# Varying an antibody Fv against N-(5'-phosphoribosyl)anthranilate isomerase

The binder covers a patch of helices and neighbouring loops on N-(5'-phosphoribosyl)anthranilate isomerase from Geobacter metallireducens. This surface is rich in acidic side chains, with arginines and nonpolar residues among them. None of these binders has been made or assayed, so every structure and outcome is a computed prediction.

Target sequence: MVRVKICGITSLEDALMAVEAGADALGFVFHEDSPRHVPPEQATGIIAGLPPFVQTVGLFVNRPIAYVNETAARCRIDLVQLHGDEPPEFCAAVERRVIKAFRVQDITSLDPIKHYRVAAHLLDAYSPKAYGGTGLTFNWDIAAAAKEFGPVILAGGLTPDNIREAVEAVNPYAVDVSGGVESAPGRKDAAKVREFIRRAKA

Starting antibody Fv: VH: QVQLQESGPGLVKPSETLSLTCTVSGFSLSTSELHWVRQAPGKGLEWLGVIDNAKRKFYNTPFTSRLTISVDTSKNQFSLKLSSVTAADTAVYYCARLGKASKIHWGQGTLVTVSS VL: EIVLTQSPDFQSVTPKEKVTITCRASQSVDLSVHWYQQKPDQSPKLLIKHALRLESGIPSRFSGSGSGTDFTLTINSLEAEDAATYYCQQYFFYPQTFGQGTKLEIK

Here is the predicted structure of the unmutated complex.
Amino acid sequence: MVRVKICGITSLEDALMAVEAGADALGFVFHEDSPRHVPPEQATGIIAGLPPFVQTVGLFVNRPIAYVNETAARCRIDLVQLHGDEPPEFCAAVERRVIKAFRVQDITSLDPIKHYRVAAHLLDAYSPKAYGGTGLTFNWDIAAAAKEFGPVILAGGLTPDNIREAVEAVNPYAVDVSGGVESAPGRKDAAKVREFIRRAKA
Amino acid sequence: QVQLQESGPGLVKPSETLSLTCTVSGFSLSTSELHWVRQAPGKGLEWLGVIDNAKRKFYNTPFTSRLTISVDTSKNQFSLKLSSVTAADTAVYYCARLGKASKIHWGQGTLVTVSS
Amino acid sequence: EIVLTQSPDFQSVTPKEKVTITCRASQSVDLSVHWYQQKPDQSPKLLIKHALRLESGIPSRFSGSGSGTDFTLTINSLEAEDAATYYCQQYFFYPQTFGQGTKLEIK
């Protein structure tokens, strides 16, 4: 059974709804340029209200190690997701278990993965060229190949409509969704979240 | 015991290169950053740059053309070179370490005077 | 670059008084501020980390508060040994920056 991470949580209401719907992990974006950004103080309050068996993931992009570690500690984040150009050696200074994200563009996108010592590799398979199109399915084949290097979390362009296809094509450890289950940036649509999780885990 | 000790010449002539060494012990480089900070006489603290645990370097903007930070892990030494110095570069120079649990350790500092 | 502006630049104080020093950032830095004490001819000494957290071994008369752009260091019941210069520092982004300093003297 695939695991599901709902990323871009900005309110306790959306967090609790996602947990009730069966989410295994929630993502909190600590990148100010993102429309899904949440201030660490607000994330702290949301996380304090969660039941104990939901994993919390803090997402950072190219930030100093002091900011990463202190934000994760203050918010009581379970895992750190590094979504920038962070080199393999940087992960050794992170004081939480690490998920390293990689943007999938072609098969050579997998070359750096073998140098990372992390808990999972998140493969962002988003293609701006096509909705439901060949760009996503091509990148899914590449993400499937990444499984030889450890657990794969499939991300990028996932929706209730394509999640069954993505899971069958990749058979990942987990899937990650943000915009595909929203009513607006940073706000989740409860019906989409429930349907996404139901179809991902079918 | 974490220890940091700056060393170098006390006097440097204008237009020459200021070279400093920070000798370190008692911590792992794989989980540490080394920062350089200076303080002109009677002035505040000025951040110069950092070498992180992945050996990436980030410099304060005014110094990007003149400053080089390096590490020699076999000698447990961090170095600073600042080229083309003027009297404005007269300061106490500190090395500082950021480690696990955000522990911060400072060297004693070393005064460098830029004068003819 | 994130500019930190401290206030006041200088304060002459009587022992046992409460002292407040402020630090204002030019943009939000969340809680990514440290406070340092520096006595003459000494290295800076960390007092408060992460805006709010008293460093181990620092007397409980020191406290930090604030978030975002506005931060405060408070000394409850000032002691003579607290005469020093105080600096805030942000570690939110590189380049890191310091406030200009606040000098406290005993009256």
């Amino acid at each position: 059974m695939v695991r599901v991470k709902i990323c871009g949580i900005t309110s306790l209401e959306d967090a609790l709804m996602a947990v009730e719907a069966g989410a295994d992990a929630l993502g909190f974006v600590f990148h100010e340029d993102s429309p899904r950004h949440v201030p660490p103080e607000q994330a702290t309050g949301i996380i304090a209200g969660l039941p104990p068996f939901v994993q919390t993931v803090g997402l950072f992009v190219n930030r100093p190690i002091a900011y990463v570690n202190e934000t994760a500690a203050r918010c009581r984040i379970d895992l750190v997701q590094l979504h920038g150009d962070e080199p393999p050696e940087f992960c050794a200074a992170v004081e939480r278990r690490v998920i390293k994200a990689f943007r999938v563009q072609d098969i050579t996108s997998l070359d750096p993965i073998k140098h990372y010592r992390v808990a999972a590799h998140l493969l962002d398979a988003y293609s701006p060229k096509a909705y439901g199109g060949t760009g996503l399915t091509f990148n899914w084949d590449i993400a499937a190949a990444a499984k030889e290097f450890g657990p794969v979390i499939l991300a990028g362009g996932l929706t209730p409509d394509n999640i069954r296809e993505a899971v069958e094509a990749v058979n990942p450890y987990a899937v990650d969704v943000s915009g595909g289950v929203e009513s607006a940036p940073g706000r989740k649509d409860a019906a989409k979240v429930r349907e996404f999780i139901r179809r991902a885990k079918a | 015991q974490v220890q940091l000790q700056e060393s170098g010449p006390g006097l440097v002539k204008p237009s020459e290169t200021l070279s400093l060494t920070c000798t370190v012990s008692g911590f792992s480089l794989s989980t540490s950053e080394l920062h350089w900070v200076r303080q002109a006489p009677g002035k505040g603290l000025e951040w110069l740059g950092v070498i992180d645990n992945a050996k990436r370097k980030f410099y304060n903007t005014p110094f990007t053309s003149r400053l080089t930070i390096s590490v020699d892990t076999s000698k447990n030494q961090f170095s600073l070179k600042l080229s083309s110095v003027t009297a404005a570069d007269t300061a106490v120079y500190y090395c500082a370490r950021l480690g696990k649990a955000s522990k911060i350790h400072w060297g004693q500092g070393t005064l460098v005077t830029v004068s003819s | 670059e994130i500019v930190l502006t401290q206030s006041p630049d200088f304060q002459s104080v009587t022992p046992k008084e409460k002292v407040t020093i402020t630090c204002r950032a030019s943009q939000s830095v969340d809680l990514s501020v440290h406070w340092y004490q520096q006595k003459p001819d000494q290295s800076p000494k960390l007092l408060i980390k992460h805006a709010l957290r008293l460093e181990s071994g620092i007397p409980s008369r020191f406290s930090g508060s604030g978030s975002g752009t506005d931060f405060t260091l408070t000394i409850n019941s000032l002691e003579a040994e607290d005469a020093a210069t105080y600096y805030c520092q942000q570690y939110f982004f590189y380049p890191q920056t310091f406030g200009q300093g606040t000098k406290l003297e005993i009256k």

The prefixes H: and L: mark the binder's heavy and light chains, and residues without a prefix belong to the target. Numbering runs sequentially along each chain and follows no antibody scheme. Each variant is built on the running best, initially the starting design, and compared with it.

## H:arginine 56 to serine

How does this CDR-H2 replacement affect binding? Predicted binding suffers greatly. H:Arg56 rests against the target's Pro87, and with serine the binder has no reliable placement. Serine may be too short to reach the proline.

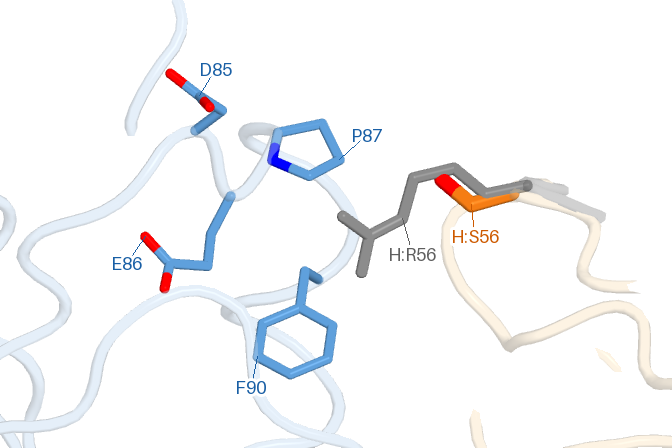
H:arginine 56 to serine is laid onto the earlier pose near Pro87 and Phe90, with the old side chain gray, the new one orange and target residues blue. The close-ups each come from a single predicted structure, whose polar contacts are dashed; some don't hold up in repeat predictions, and the text doesn't count them.

## H:glutamate 33 to aspartate

Is aspartate an improvement in CDR-H1? No, it is a large predicted regression. H:Glu33 lies against Ile65, whereas the variant's position on the target is uncertain. Both side chains are acidic, so the loss probably reflects reach or shape.

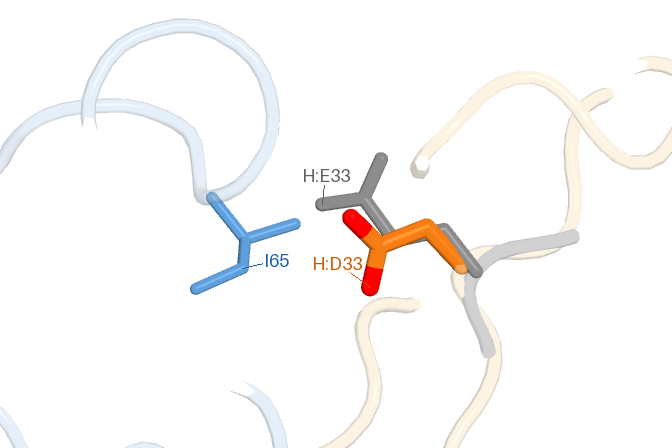
H:glutamate 33 to aspartate is overlaid on the earlier pose beside Ile65.

## H:leucine 98 to valine

What happens to affinity with this CDR-H3 replacement? Computed affinity falls steeply. H:Leu98 contacts Ala66, and valine yields no dependable complex. Being shorter and branched nearer the backbone, valine may fail to reach that small helical residue.

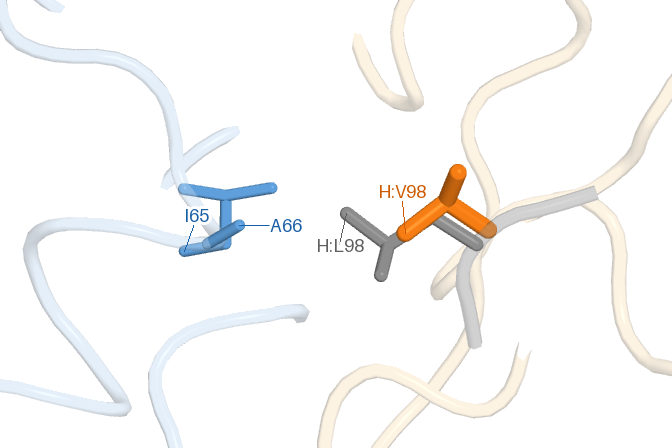
H:leucine 98 to valine is shown with Ile65 and Ala66.

## L:leucine 52 to aspartate

What happens to binding with an acid at this CDR-L2 position? It is predicted to go up. L:Leu52 has no consistent partner, but aspartate forms a salt bridge with Arg74. That charge pairing plausibly outweighs the loosened contact between L:Phe93 and Arg63. The replacement is carried forward.

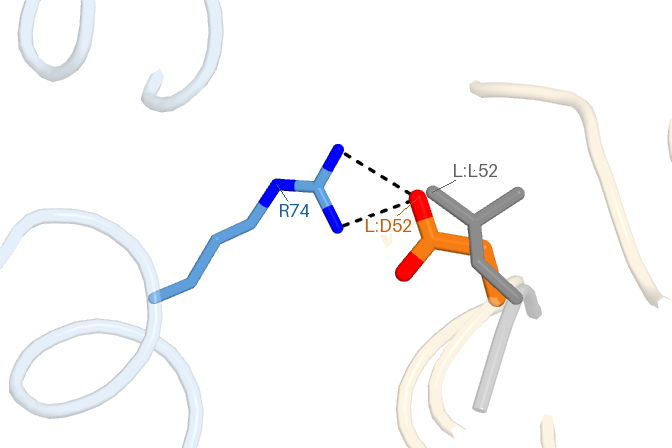
L:leucine 52 to aspartate appears beside Arg74.

## L:phenylalanine 93 to aspartate

What is the impact of this CDR-L3 replacement on binding strength? Modelled strength increases. L:Phe93 only grazes Arg63, while aspartate makes a salt bridge with it. The framework residue L:Ser67 also gains a hydrogen bond to Glu41, and both new contacts may contribute. The running best now carries L:Asp52 and L:Asp93.

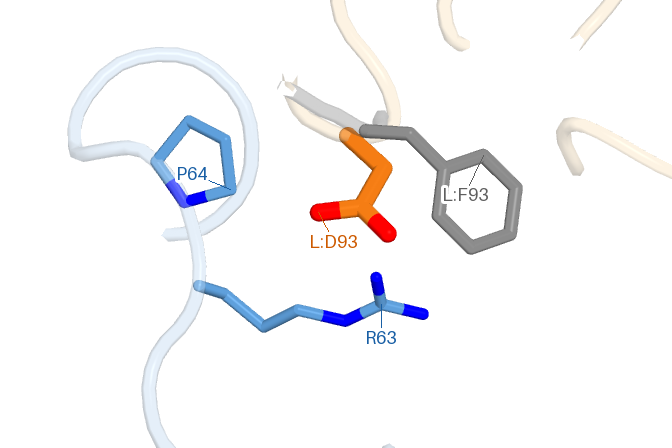
L:phenylalanine 93 to aspartate is shown with Arg63 and Pro64.

## H:glutamate 33 to methionine and L:histidine 50 to glutamate

How does this pair affect binding? Binding is expected to suffer severely. In the running best, H:Glu33 meets Ile65, and L:His50 in CDR-L2 lies against Glu70 and Arg74. The variant cannot be placed with confidence. A new acid could repel Glu70, but neither replacement can be blamed individually.

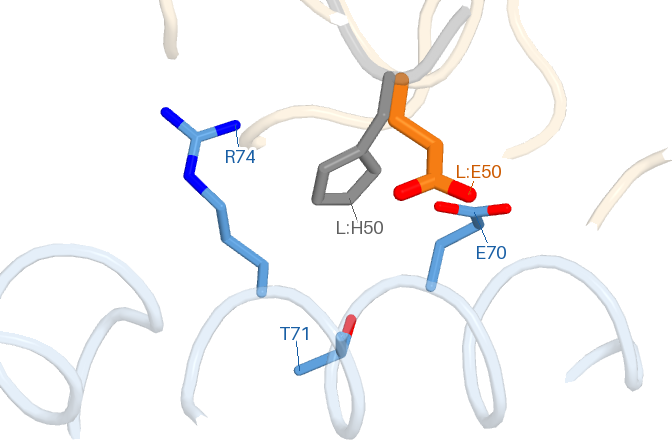
L:histidine 50 to glutamate is superimposed on the earlier pose near Glu70, Thr71 and Arg74.

## H:arginine 56 to tryptophan and H:glycine 99 to arginine

Do these larger side chains improve binding? No, the prediction is far worse. Beforehand, H:Arg56 contacts Pro87, and H:Gly99 in CDR-H3 brushes Glu95. Afterwards, no trustworthy arrangement emerges. Crowding or lost glycine flexibility could be responsible, though no contacts are available to decide.

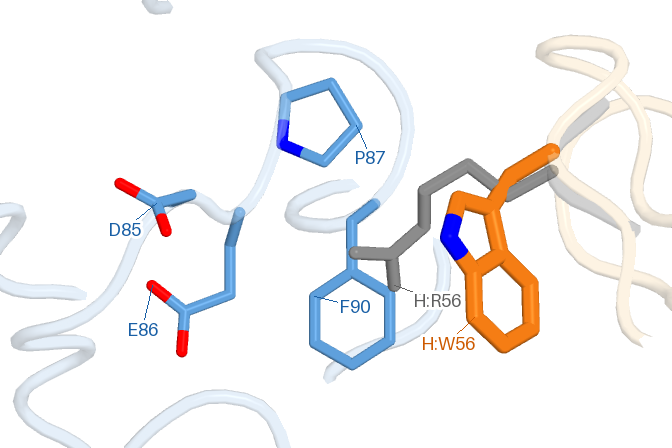
H:arginine 56 to tryptophan is laid onto the earlier pose near Asp85, Glu86, Pro87 and Phe90.

## L:histidine 50 to lysine

What happens to affinity when lysine is introduced here? Predicted affinity falls sharply. The histidine sits against Glu70 and Arg74, while the lysine variant has no well-defined binding position. Since the variant containing glutamate also fares badly, a compact, largely neutral ring may best suit a spot between opposite charges.

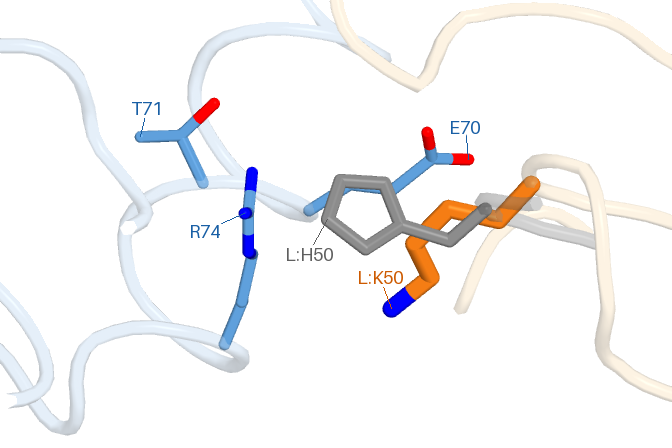
L:histidine 50 to lysine is shown with Glu70, Thr71 and Arg74.

## H:leucine 98 to isoleucine

What happens to binding with leucine's isomer in CDR-H3? It is expected to go down. Isoleucine loses the Ala66 contact and finds no lasting substitute, although L:His50 gains a hydrogen bond to the Glu70 backbone. Taken with valine, this suggests that branching next to the backbone fits poorly here.

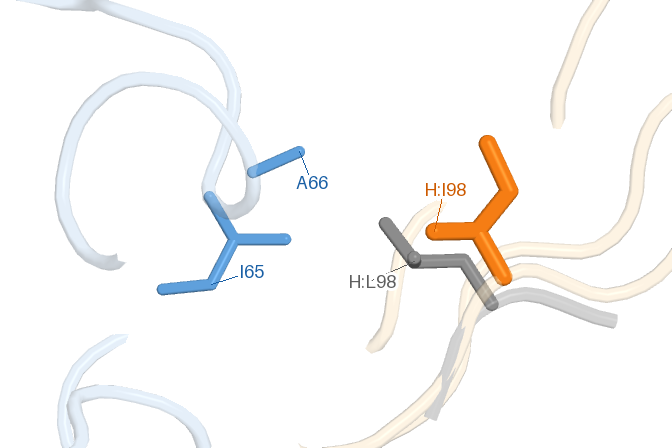
H:leucine 98 to isoleucine appears beside Ile65 and Ala66.

## L:tyrosine 91 to glycine

What does removing this CDR-L3 side chain do to binding strength? Computed strength decreases. The tyrosine spans Ala66, Tyr67 and Glu70, whereas glycine only skims Pro64 and Tyr67.

L:His50 gains a backbone hydrogen bond to Arg74, but H:Asn53 loses its contact with Ala93, and the hydrogen bonds from H:Ala101 to Glu95 and from H:Ser102 to Glu70 disappear. The ring therefore seems to help seat both chains.

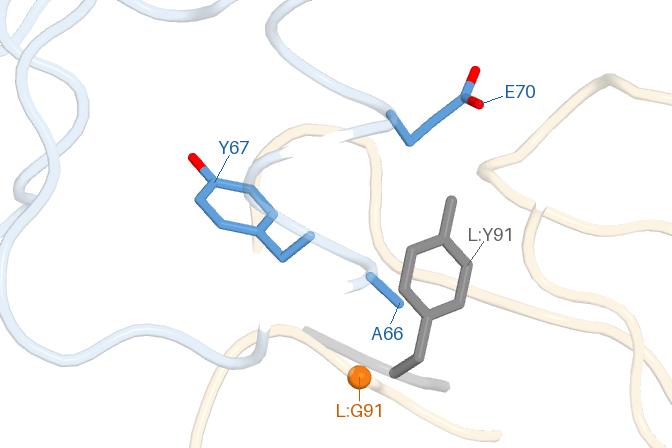
L:tyrosine 91 to glycine is shown with Ala66, Tyr67 and Glu70.

## L:leucine 31 to aspartate

How does an acid at this CDR-L1 position affect binding? Modelled binding suffers. Leucine leans on Glu41 and Arg74, while aspartate hardly reaches Arg74 and forms no salt bridge. Lost packing, perhaps with repulsion from Glu41, is a likely cause. A nearby arginine does not guarantee that an acid will help.

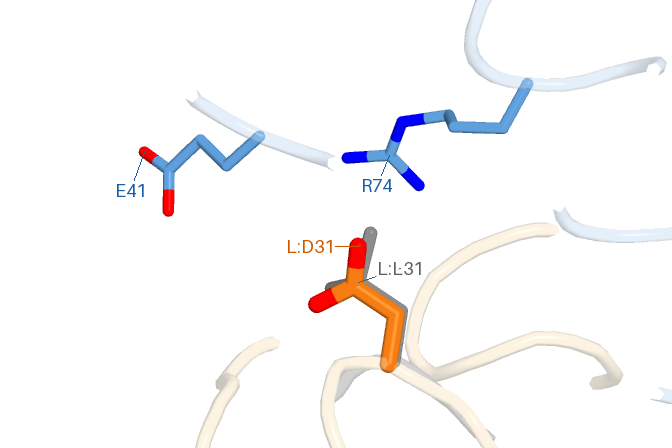
L:leucine 31 to aspartate appears with Glu41 and Arg74.

## L:arginine 53 to tryptophan and L:tyrosine 94 to alanine

Is this combination an improvement? No, it is a large predicted regression. In CDR-L2, tryptophan removes a positive charge near Arg74 and settles against Glu70, Ala73 and Arg74. In CDR-L3, alanine gives up the tyrosine's contact with Pro64.

Hydrogen bonds also appear from the L:His50 backbone to Arg74 and from L:Tyr91 to Glu70. Uncovering Pro64 may outweigh these gains, but the variant does not separate the two replacements.

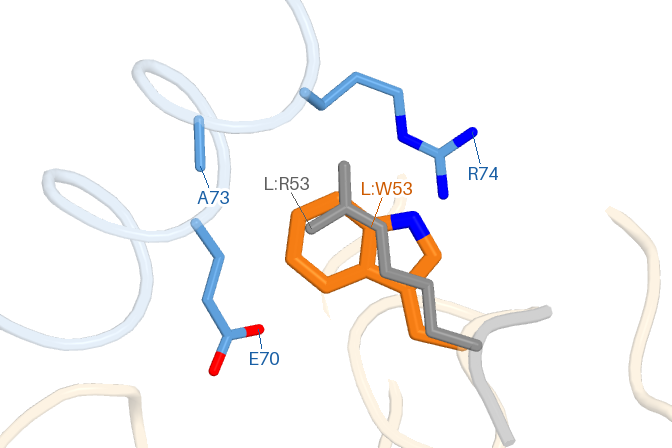
L:arginine 53 to tryptophan is shown with Glu70, Ala73 and Arg74.

## H:arginine 56 to tyrosine

What happens to affinity with tyrosine at this CDR-H2 position? Expected affinity drops a long way. Arginine's contact with Pro87 gives way to an uncertain complex. Small and aromatic substitutes all appear in much poorer variants, so arginine's flexible length, or its charge near Asp85 and Glu86, may matter.

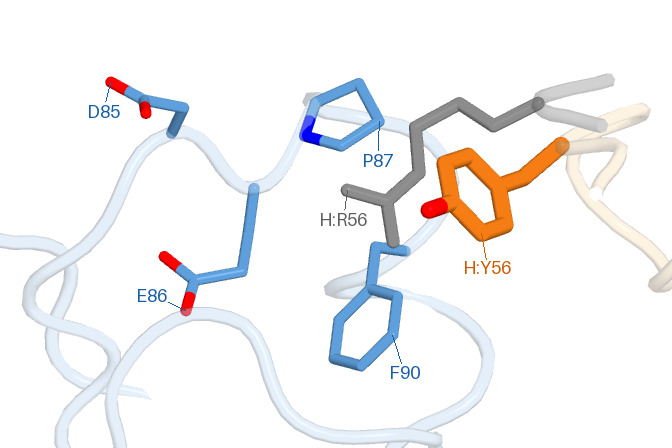
H:arginine 56 to tyrosine appears with Asp85, Glu86, Pro87 and Phe90.

## L:phenylalanine 92 to glycine and L:aspartate 93 to arginine

What happens to binding when these CDR-L3 neighbours change together? It is predicted to go up. The phenylalanine's packing against Glu32, Arg63 and Tyr67 is lost, leaving glycine with a backbone hydrogen bond to Arg63. L:Arg93 bridges to Glu32 in place of aspartate's bridge to Arg63, and sits close to that arginine's like charge. L:Tyr91 also loses contact with Tyr67.

These contacts do not readily explain the gain, and neither replacement earns sole credit. Glycine may let the loop settle more comfortably. Both replacements join the running best.

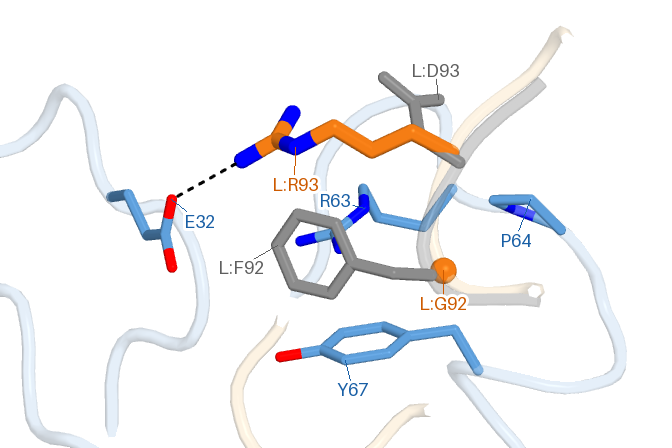
L:phenylalanine 92 to glycine and L:aspartate 93 to arginine are shown with Glu32, Arg63, Pro64 and Tyr67.

## L:arginine 93 to tryptophan

What is the impact of tryptophan here on binding strength? Predicted strength is essentially unaffected. The salt bridge to Glu32 and the like-charge encounter with Arg63 both give way to packing against those residues, apparently an even trade. The running best keeps arginine.

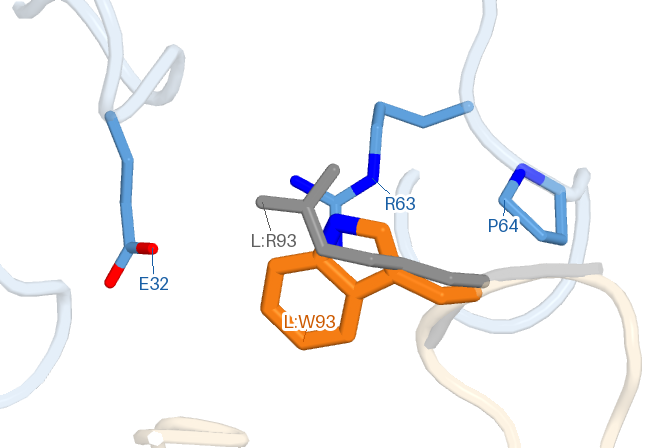
L:arginine 93 to tryptophan appears with Glu32, Arg63 and Pro64.

## L:serine 32 to proline

How does proline in CDR-L1 affect binding? Computed binding suffers. Serine makes only glancing contact with Tyr67 and proline presses against it, so the contacts do not explain the loss. Proline may strain the loop's backbone.

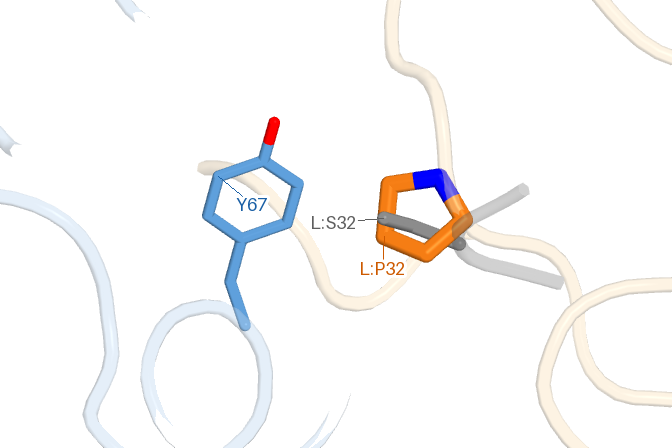
L:serine 32 to proline is shown beside Tyr67.

## What this target wants from a binder

The overall best design differs from the start by L:leucine 52 to aspartate, L:phenylalanine 92 to glycine and L:phenylalanine 93 to arginine. It is predicted to bind far better than the start, with a confidently modelled interface.

Final sequence: VH: QVQLQESGPGLVKPSETLSLTCTVSGFSLSTSELHWVRQAPGKGLEWLGVIDNAKRKFYNTPFTSRLTISVDTSKNQFSLKLSSVTAADTAVYYCARLGKASKIHWGQGTLVTVSS VL: EIVLTQSPDFQSVTPKEKVTITCRASQSVDLSVHWYQQKPDQSPKLLIKHADRLESGIPSRFSGSGSGTDFTLTINSLEAEDAATYYCQQYGRYPQTFGQGTKLEIK

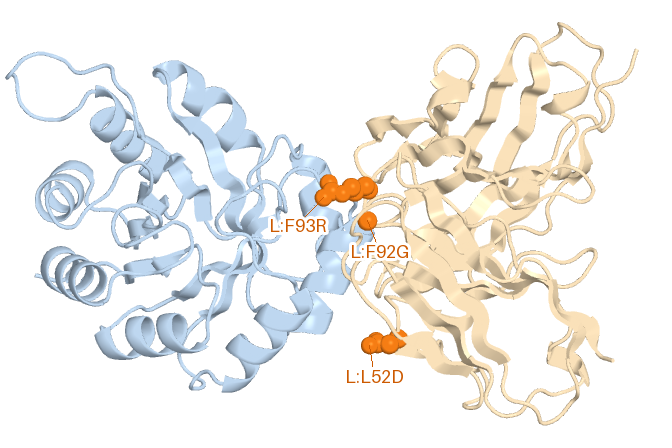
The whole final complex shows the target in pale blue, the binder in pale orange and the side chains that differ from the start as orange spheres.

The predictions favor keeping H:Glu33 against Ile65, H:Arg56 against Pro87, H:Leu98 against Ala66, L:Leu31 and L:His50 against Arg74, and L:Tyr91 across Ala66 and Glu70. L:Tyr94 on Pro64 may matter too, although it changes only as part of a pair.

They also favor an acid at L:52 to pair with Arg74. Position L:93 is more adaptable: aspartate beats phenylalanine beside L:Phe92, while arginine and tryptophan do about equally well beside L:Gly92.

The predictions argue against shortening H:Glu33, putting small or aromatic residues at H:56, branching near the backbone at H:98, or removing the rings of L:His50 and L:Tyr91. Aspartate at L:31 and proline at L:32 are likewise disfavored.